# Mutations in a minibinder against 4-diphosphocytidyl-2-C-methyl-D-erythritol kinase

The target was bacterial 4-diphosphocytidyl-2-C-methyl-D-erythritol kinase.

Target sequence: MKEIVISSYSKINLILNILDRHEDGYHEIETIMQSINLADKVTISEEDKEEIKIECNNPQVPVHNRSLAYKSAEKILKKYKVGRGVKIKIDKNIPIAGGMAGGSANSAAILVGINRIFNLNLSNEDLREIGEELGMDIPFCIQNGTALALHKGEKIVHLPPITPPLWIIVINPGFKISTQWAYNNIDLRKTKKGRNNTEAMLVALKRGISGEIAKNLFNSFEELIIEKYPEVGRIKDKLVDAGALGTLMSGSGPTVFGIMQNKEEALKVYEKLKQQYKLIWLVHTI

Starting binder: MRVTVPLPGGNELVIKASIKNEKKRRRFMDFIEWLRQRAAELDDDDEDAIERLAEVAEVILDSFFEGDDDDGDDEVEVTLRKRKR

In silico complex, binder last:
Amino acid sequence: MKEIVISSYSKINLILNILDRHEDGYHEIETIMQSINLADKVTISEEDKEEIKIECNNPQVPVHNRSLAYKSAEKILKKYKVGRGVKIKIDKNIPIAGGMAGGSANSAAILVGINRIFNLNLSNEDLREIGEELGMDIPFCIQNGTALALHKGEKIVHLPPITPPLWIIVINPGFKISTQWAYNNIDLRKTKKGRNNTEAMLVALKRGISGEIAKNLFNSFEELIIEKYPEVGRIKDKLVDAGALGTLMSGSGPTVFGIMQNKEEALKVYEKLKQQYKLIWLVHTI
Amino acid sequence: MRVTVPLPGGNELVIKASIKNEKKRRRFMDFIEWLRQRAAELDDDDEDAIERLAEVAEVILDSFFEGDDDDGDDEVEVTLRKRKR
């Protein structure tokens, strides 16, 4: 039987502006999303029976028929009348509810993998359209890389990769933050200042200068989240004290990242801080 | 096609594009709408912000044509037109 392995990359937000609230309860967003090489492994195998089987090495990840992973497989298999089933194994490495889109990345990997294993010959744009029906963060995860994302996150403008890659320390404090709670509690008056950061970041990304990119980091959620969860602020301070050029919380948190000068500095900081933080990674942009 | 993004002070961005793929054209138009919104937020007397937005437009629109797609016919040109007296 055919089997395929897809890397399911996490993302960070270099910019996250939370703007006006739509009538349907969603906020208009303006974000720059960046894939990093901290990834889950998604293994997809063909099954003779028309059945979807999902397993995960982390019991906190839902695998039932209402889960995002299940719905993702079901949607593409049904839409293209594949008539066969799949077994999906998720080896989870991305922090759950950590602001890094791990679940959406798994959904995207499932769509990509099913497209490949059954030779459906769907384009990335076809896959993004399916992903949009499942979740607003999924379209970015189809192609990964660097992108400006607008509206609810599904209007993607892909950018050239950051060259040379950024070297990044990622730290997760081990607790979860509900994205819905964060949106319901944000003070929109504070979002106005981040829009100039978006323009400056787009220019900095073209130049590929790590210090300029680090200088323009912005996240509308950060003030709210640090007030309620001061550990996020302490992690930022630790990264700055250790030599990060700039730090930011990713998404609605609580994961924090620090942009490092280069690989050698990133390694030194990682070795120093891994004694203090259980959930810490040395990564780079892709 | 030709798209105009008005800027403060009678200035404008003129974007000329030939994009055959319908889905790529839709993403292009989503970005044009974003540009229009950002342009409307600019102050009349901030020439640096106007030029920066033009630079941003060039960076982003060049990205629509990156890759190995068979889009050799697709073209985009961005021009900042300043009002003169």
């Amino acid at each position: 039987m055919k089997e395929i392995v897809i890397s399911s990359y996490s993302k960070i937000n270099l910019i996250l502006n939370i703007l006006d609230r739509h009538e349907d309860g969603y906020h208009e967003i303006e974000t720059i999303m960046q894939s990093i090489n901290l990834a889950d492994k998604v293994t997809i195998s063909e099954e003779d029976k028309e059945e979807i089987k999902i397993e995960c090495n982390n019991p906190q990840v839902p695998v039932h028929n209402r889960s995002l992973a299940y719905k993702s497989a079901e949607k593409i298999l049904k839409k293209y009348k594949v008539g066969r089933g799949v077994k999906i194994k998720i080896d989870k490495n991305i922090p759950i509810a950590g602001g890094m889109a791990g679940g959406s990345a798994n959904s995207a990997a499932i769509l990509v993998g099913i497209n490949r294993i059954f030779n459906l010959n769907l384009s990335n744009e076809d896959l993004r359209e399916i992903g949009e029906e499942l979740g607003m963060d999924i379209p970015f995860c189809i192609q990964n890389g660097t992108a400006l994302a607008l509206h609810k996150g599904e209007k993607i403008v892909h950018l050239p990769p950051i060259t040379p890659p950024l070297w990044i320390i990622v730290i997760n404090p081990g607790f979860k933050i509900s994205t819905q709670w964060a949106y319901n509690n944000i003070d929109l008056r504070k979002t106005k200042k981040g829009r100039n950061n978006t323009e400056a970041m787009l220019v900095a990304l073209k130049r590929g200068i790590s210090g300029e990119i680090a200088k323009n980091l912005f996240n509308s959620f950060e003030e709210l989240i640090i007030e309620k969860y001061p550990e996020v602020g302490r992690i930022k301070d630790k990264l700055v004290d250790a030599g990060a050029l700039g730090t930011l919380m990713s998404g609605s948190g609580p994961t924090v990242f620090g942009i490092m000068q280069n690989k050698e500095e990133a390694l030194k900081v990682y070795e120093k801080l891994k004694q203090q933080y259980k959930l810490i990674w040395l990564v780079h942009t892709i | 096609m030709r798209v105009t993004v008005p800027l403060p002070g009678g200035n404008e961005l003129v974007i000329k594009a030939s994009i055959k793929n319908e889905k790529k054209r839709r993403r292009f138009m989503d970005f044009i709408e974003w540009l229009r919104q950002r342009a409307a937020e600019l102050d009349d007397d901030d020439e640096d912000a106007i030029e920066r937005l033009a630079e941003v437009a060039e960076v982003i629109l060049d990205s629509f044509f990156e890759g190995d797609d068979d889009d050799g016919d697709d073209e985009v040109e961005v021009t900042l037109r300043k009002r003169k007296r």

All structures and outcomes were computational predictions, and none was tested experimentally.

## R38W, E55W and S63W

Relative to the starting design, the first reference, R38W, E55W and S63W were predicted to bind far worse. Binder R38 had formed a salt bridge with target E199 and a hydrogen bond to the backbone of target R195, while binder E55 lay against target V203. The variant could not be placed reliably, so its contacts were unknown. Three tryptophans may have been too bulky.

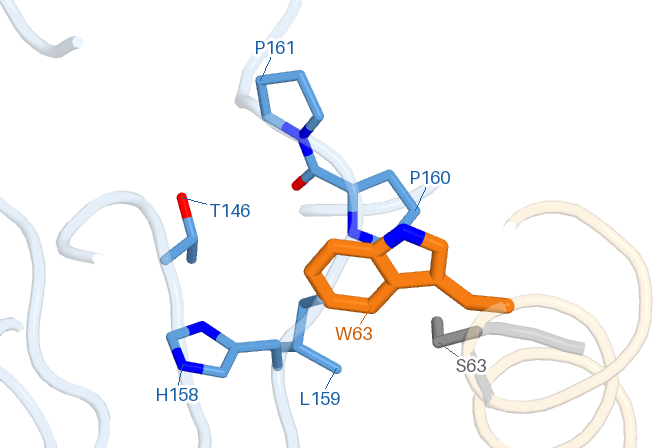
S63W laid onto the earlier pose near target H158, L159 and P160, with the old side chain gray, the new one orange and target residues blue. The close-ups each come from a single predicted structure, whose polar contacts are dashed; the text counts only contacts that most of the models share.

## V3I and I60V

V3I and I60V made for a better predicted binder and were carried forward as the new reference. In helix 2, binder I60 had touched target L202, whereas valine reached target L159 as well. Position 3, in strand 1, had no stable contact, making the smaller side chain at 60 the likelier cause.

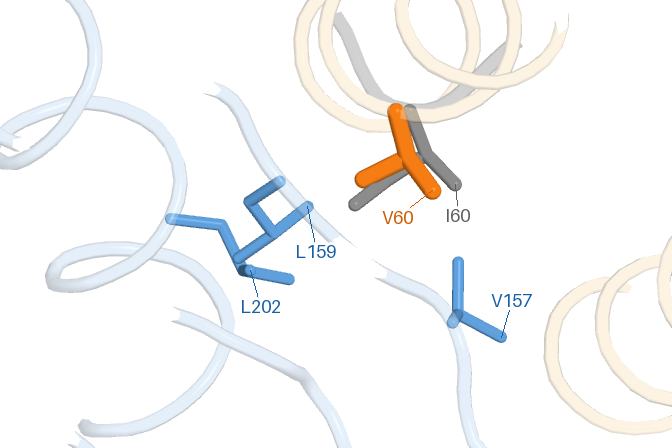
I60V beside target V157, L159 and L202.

## R27W, Q37S and E55K

R27W, Q37S and E55K appeared highly detrimental to predicted binding and were discarded. In helix 1, binder W27 gave up the salt bridge to target E125, and S37 the hydrogen bond to target R195. Binder K55 only grazed target V203. With all three sites loosened, no single cause could be assigned.

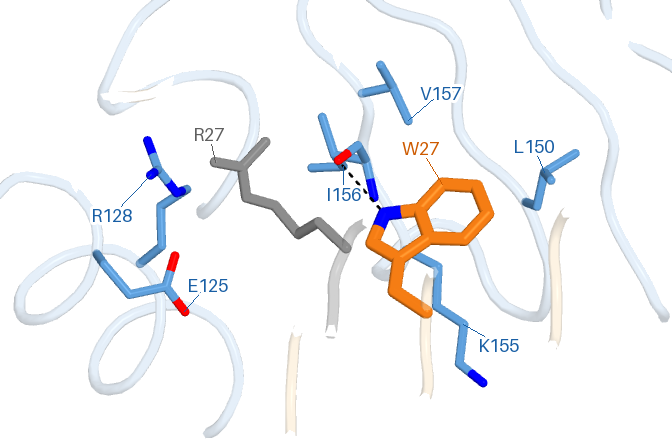
R27W near target E125, I156 and V157.

## W34R and V60I

The variant with W34R and V60I was modelled as a much looser binder than the reference, which was retained. Binder W34, in helix 1, had rested against target E30 and L150 and hydrogen-bonded to the former. Arginine kept the leucine contact and paired with target E28, perhaps a poor exchange for the broad indole ring. The restored binder I60 touched target L148, V157 and L202 and may also have contributed.

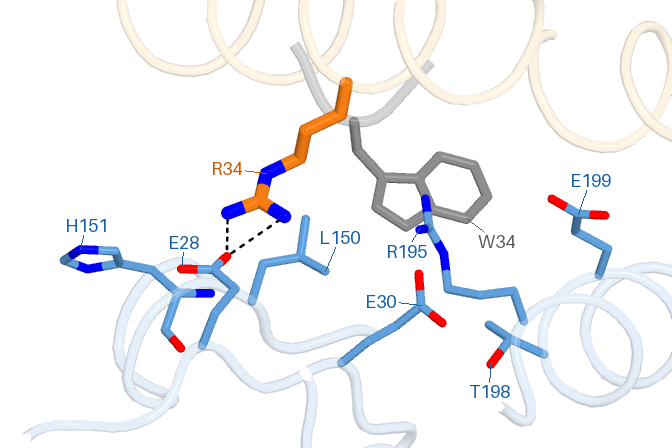
W34R among target E28, E30 and L150.

## I50V and D68E

For I50V with D68E, predicted affinity was about level, and the reference stood. Neither binder position 50 in helix 2 nor loop position 68 engaged the target consistently, before or after these conservative mutations.

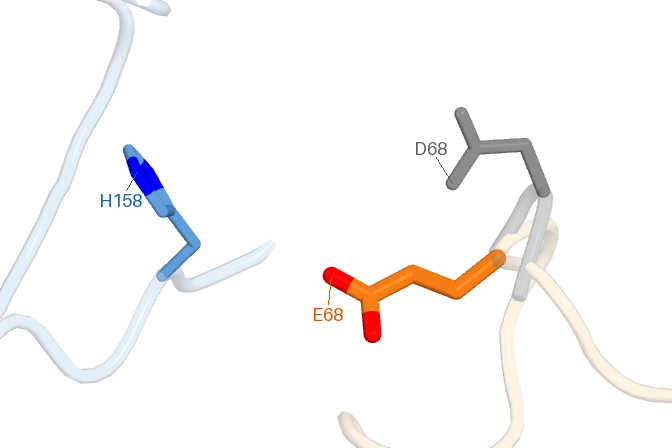
D68E near target H158, with the old binder laid onto the new pose.

## F31Y and D68E

Compared with the reference, F31Y with D68E was predicted to bind worse and was set aside. In helix 1, binder Y31 kept the contact with target L148 and added target V157, while binder E68 hydrogen-bonded to target N124. However, binder S63 lost its hold on target P160 and the H158 backbone. The added hydroxyl may have been awkward against this hydrophobic patch.

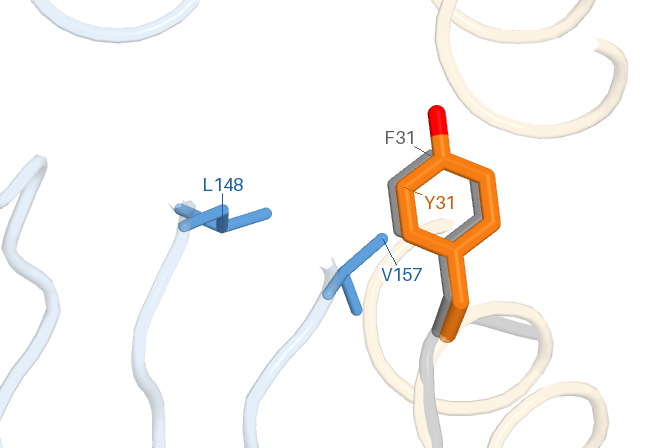
F31Y beside target L148 and V157.

## F31L, L42I and D68E

F31L, L42I and D68E gave a better predicted binder, which became the reference. Binder L31 lay against target V157 instead of L148, which binder W34 now reached. Binder E68 formed a hydrogen bond with target N124 and a salt bridge with target R128, while loop position 42 remained without stable contacts. Because D68E had accompanied level and poorer outcomes, any benefit from it probably depended on context, possibly the repacking around the smaller L31.

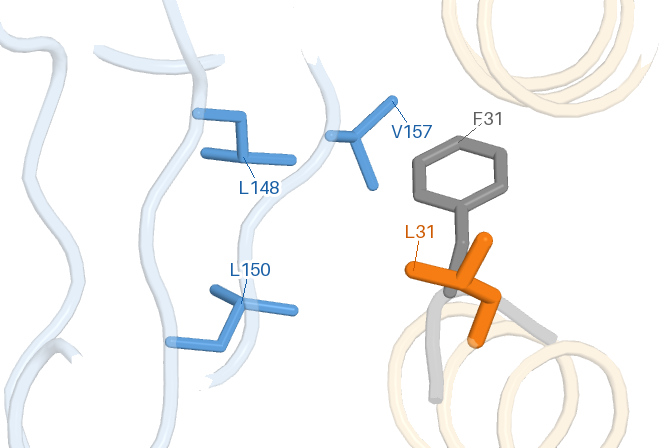
F31L near target L148, L150 and V157.

## S63D and E68D

S63D and E68D appeared detrimental to predicted binding and were not kept. Binder position 63, in helix 2, moved from target L159 to P160 and gained a salt bridge with target K206. Binder D68 lost both target N124 and R128, plausibly because aspartate was one methylene too short. The backbone hydrogen bonds that binder R27 and R38 had made to the target also disappeared.

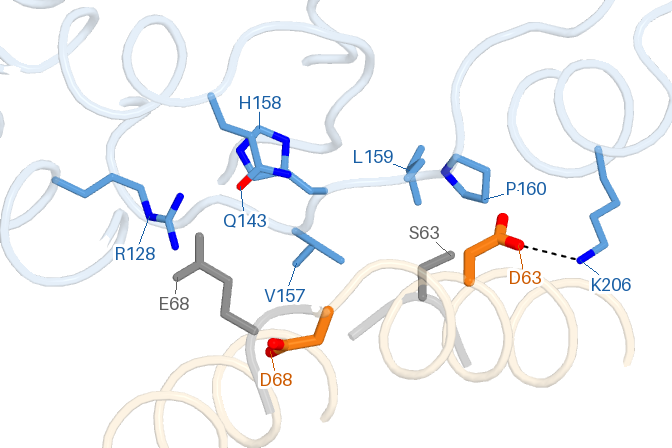
S63D and E68D with target R128, L159, P160 and K206.

## K23H, R38A and F64Y

With K23H, R38A and F64Y, the binder was computed to be far looser than the reference and was rejected. In helix 1, binder H23 traded a salt bridge with target E129 for a hydrogen bond to target E125. Binder A38 scarcely reached target R195 and E199, while Y64 preserved the contact with target V157. The two lost charge pairs offered a likely explanation.

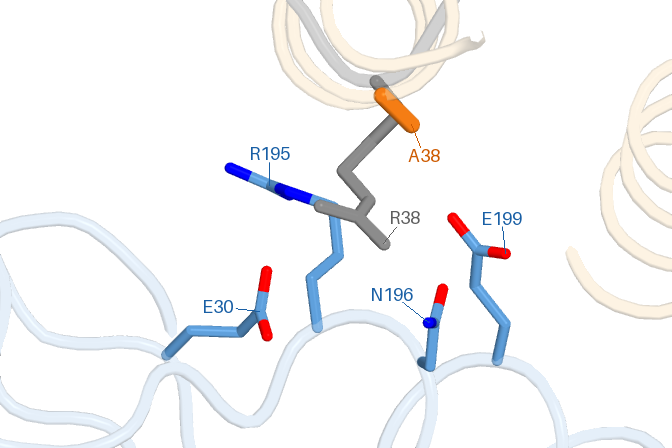
R38A near target E30, R195 and E199.

## E41Q and V60I

Predicted affinity fell with E41Q and V60I, leaving the reference in place. Neutralizing binder E41 in helix 1 removed its salt bridge to target R195. Binder I60 retained target L148 and L202 but lost V157, consistent with valine fitting better, although the two effects were not separated.

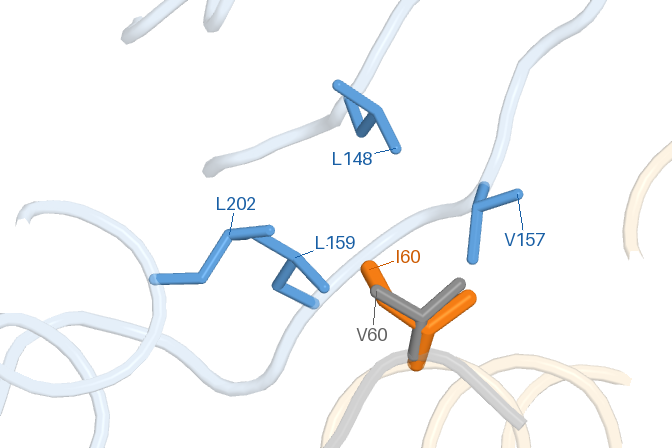
V60I beside target L148, V157 and L202.

## R27D, W34R and S63E

Relative to the reference, R27D, W34R and S63E were expected to bind far worse and were dropped. Binder D27 lost target E125 and the I156 backbone, and binder position 63 shifted from target L159 to P160. Binder R34 again paired with target E28, but gave up target E30 and L148 and sat near the positive target R195. Reduced packing and charge repulsion may both have mattered.

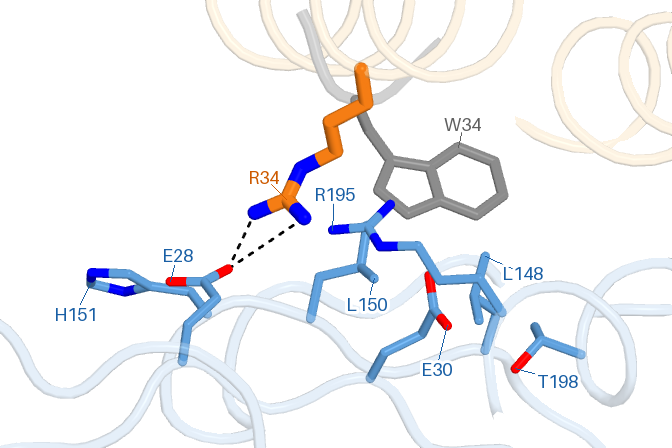
W34R among target E28, E30, L148, L150 and R195.

## D30F and L31K

D30F and L31K made for a worse predicted binder and were not adopted. In helix 1, binder F30 lay against target L150 and K155 but could not replace the aspartate's salt bridge to that lysine. Binder K31 still touched target V157, placing a charged residue on a hydrophobic surface. Either change could have been costly, and binder V60 also lost target L148 and L202.

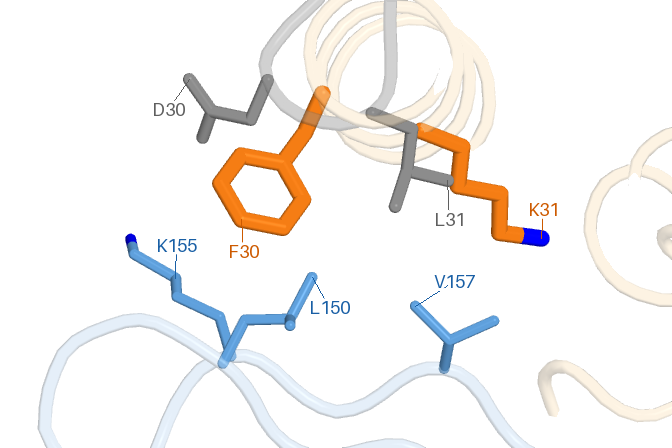
D30F and L31K beside target L150, K155 and V157.

## R27A and E55D

R27A and E55D appeared strongly detrimental to modelled binding, so the reference was kept. Binder A27 could make neither the salt bridge to target E125 nor the hydrogen bond to the target I156 backbone. Binder D55 kept its charge but no longer reached target V203, suggesting that side-chain length mattered there.

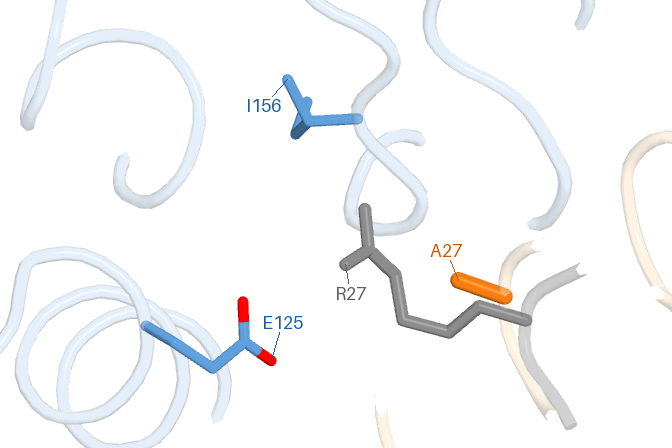
R27A near target E125 and I156.

## R52Q and V56R

The variant carrying R52Q and V56R, both in helix 2, was predicted to be a much looser binder and was discarded. Binder Q52 lost the salt bridge to target E199. Binder V56 had touched that glutamate, and arginine spread across target E199, A200 and V203 without restoring the bridge. The binder shifted on the target, possibly to accommodate the larger side chain.

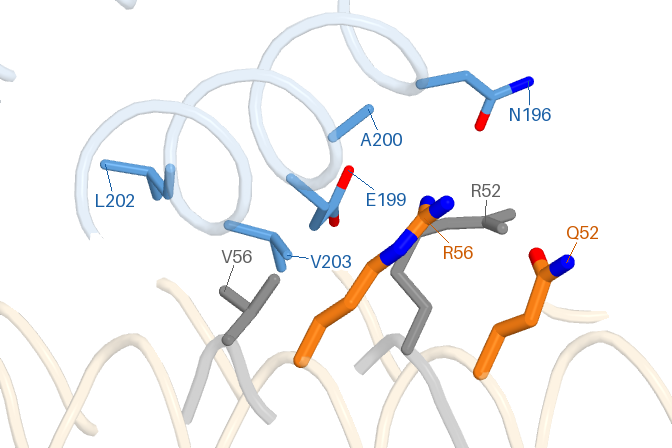
V56R and R52Q near target E199, A200 and V203.

## R38M, V56L and E68G

Predicted affinity dropped sharply with R38M, V56L and E68G, and none was retained. Binder M38 still lay against target E199 but lacked the salt bridge and the hydrogen bond to the target R195 backbone. Binder position 56 moved from target E199 to L202, and G68 lost target N124 and R128. Hydrophobic contact apparently could not replace the polar interactions.

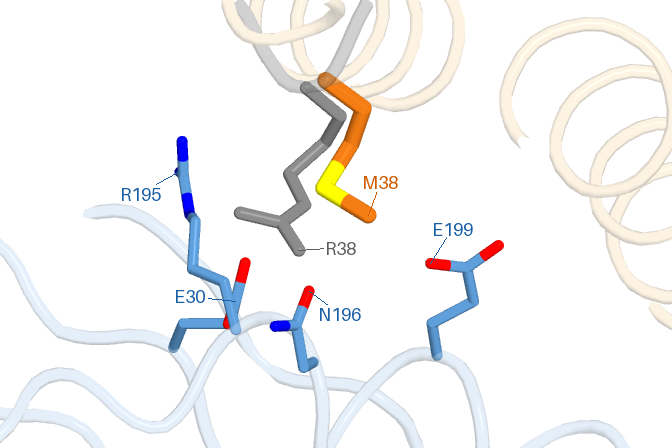
R38M beside target R195 and E199.

## R38K and V59I

R38K with V59I was predicted to bind better than the reference and replaced it. Binder K38 kept the interactions with target E199 and the R195 backbone, added a salt bridge to target E30, and no longer held its charge close to that of target R195. In helix 2, binder I59 extended its packing from target K206 to V203 as well. Either mutation could have supplied the gain.

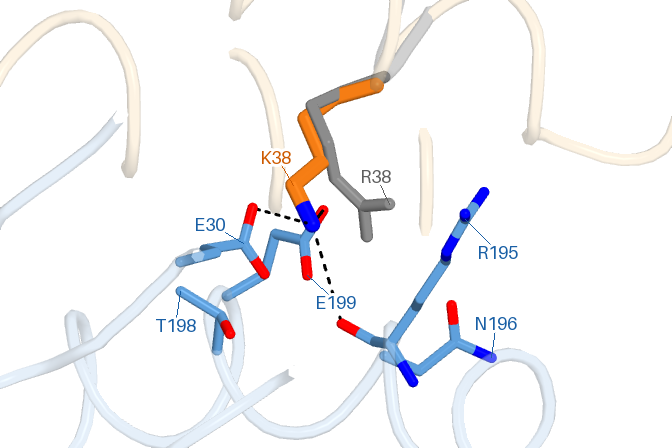
R38K among target E30, R195 and E199.

## R27Q and E47D

R27Q and E47D left predicted binding essentially unchanged and were not carried forward. Binder position 47, in helix 2, had no stable contact in either form. Binder Q27 only brushed target E125, losing the salt bridge and the hydrogen bond to target I156. The contacts did not explain this tolerance, which cautioned against blaming earlier declines on the loss of R27 alone.

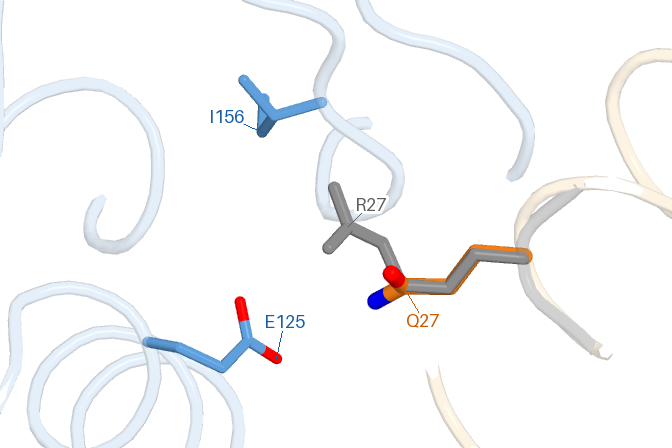
R27Q near target E125 and I156.

## Final design and target preferences

The best design combined V3I, F31L, R38K, L42I, V59I, I60V and D68E. It was predicted to bind far better than the start, with a confidently modelled interface.

Final binder: MRITVPLPGGNELVIKASIKNEKKRRRFMDLIEWLRQKAAEIDDDDEDAIERLAEVAEIVLDSFFEGEDDDGDDEVEVTLRKRKR

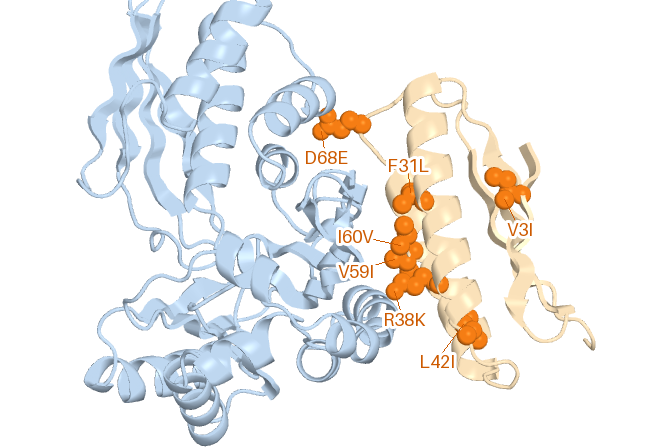
The final complex, with the target pale blue, the binder pale orange and side chains that differ from the start as orange spheres.

Because mutations were always combined, preferences at single positions remained inferences. Over target L148, L150 and V157, the predictions favored a hydrophobic binder surface of L31, W34, V60 and F64. Against the target helix spanning E199 to K206, they favored the compact binder V56 and I59, with E55 long enough to reach target V203.

Around this core, the predictions favored complementary charges: binder K38 between target E30 and E199, R52 near target E199, K23 opposite target E129, D30 opposite target K155 and E41 opposite target R195. Binder position 27 tolerated glutamine. Glutamate was retained at binder position 68, although its contacts did not persist in the final interface.

The predictions disfavored variants that put arginine at binder position 34 or 56, removed the positive charge at 38, placed tyrosine or lysine at 31, restored isoleucine at 60, replaced E55, or exchanged S63 for an acidic or bulky residue.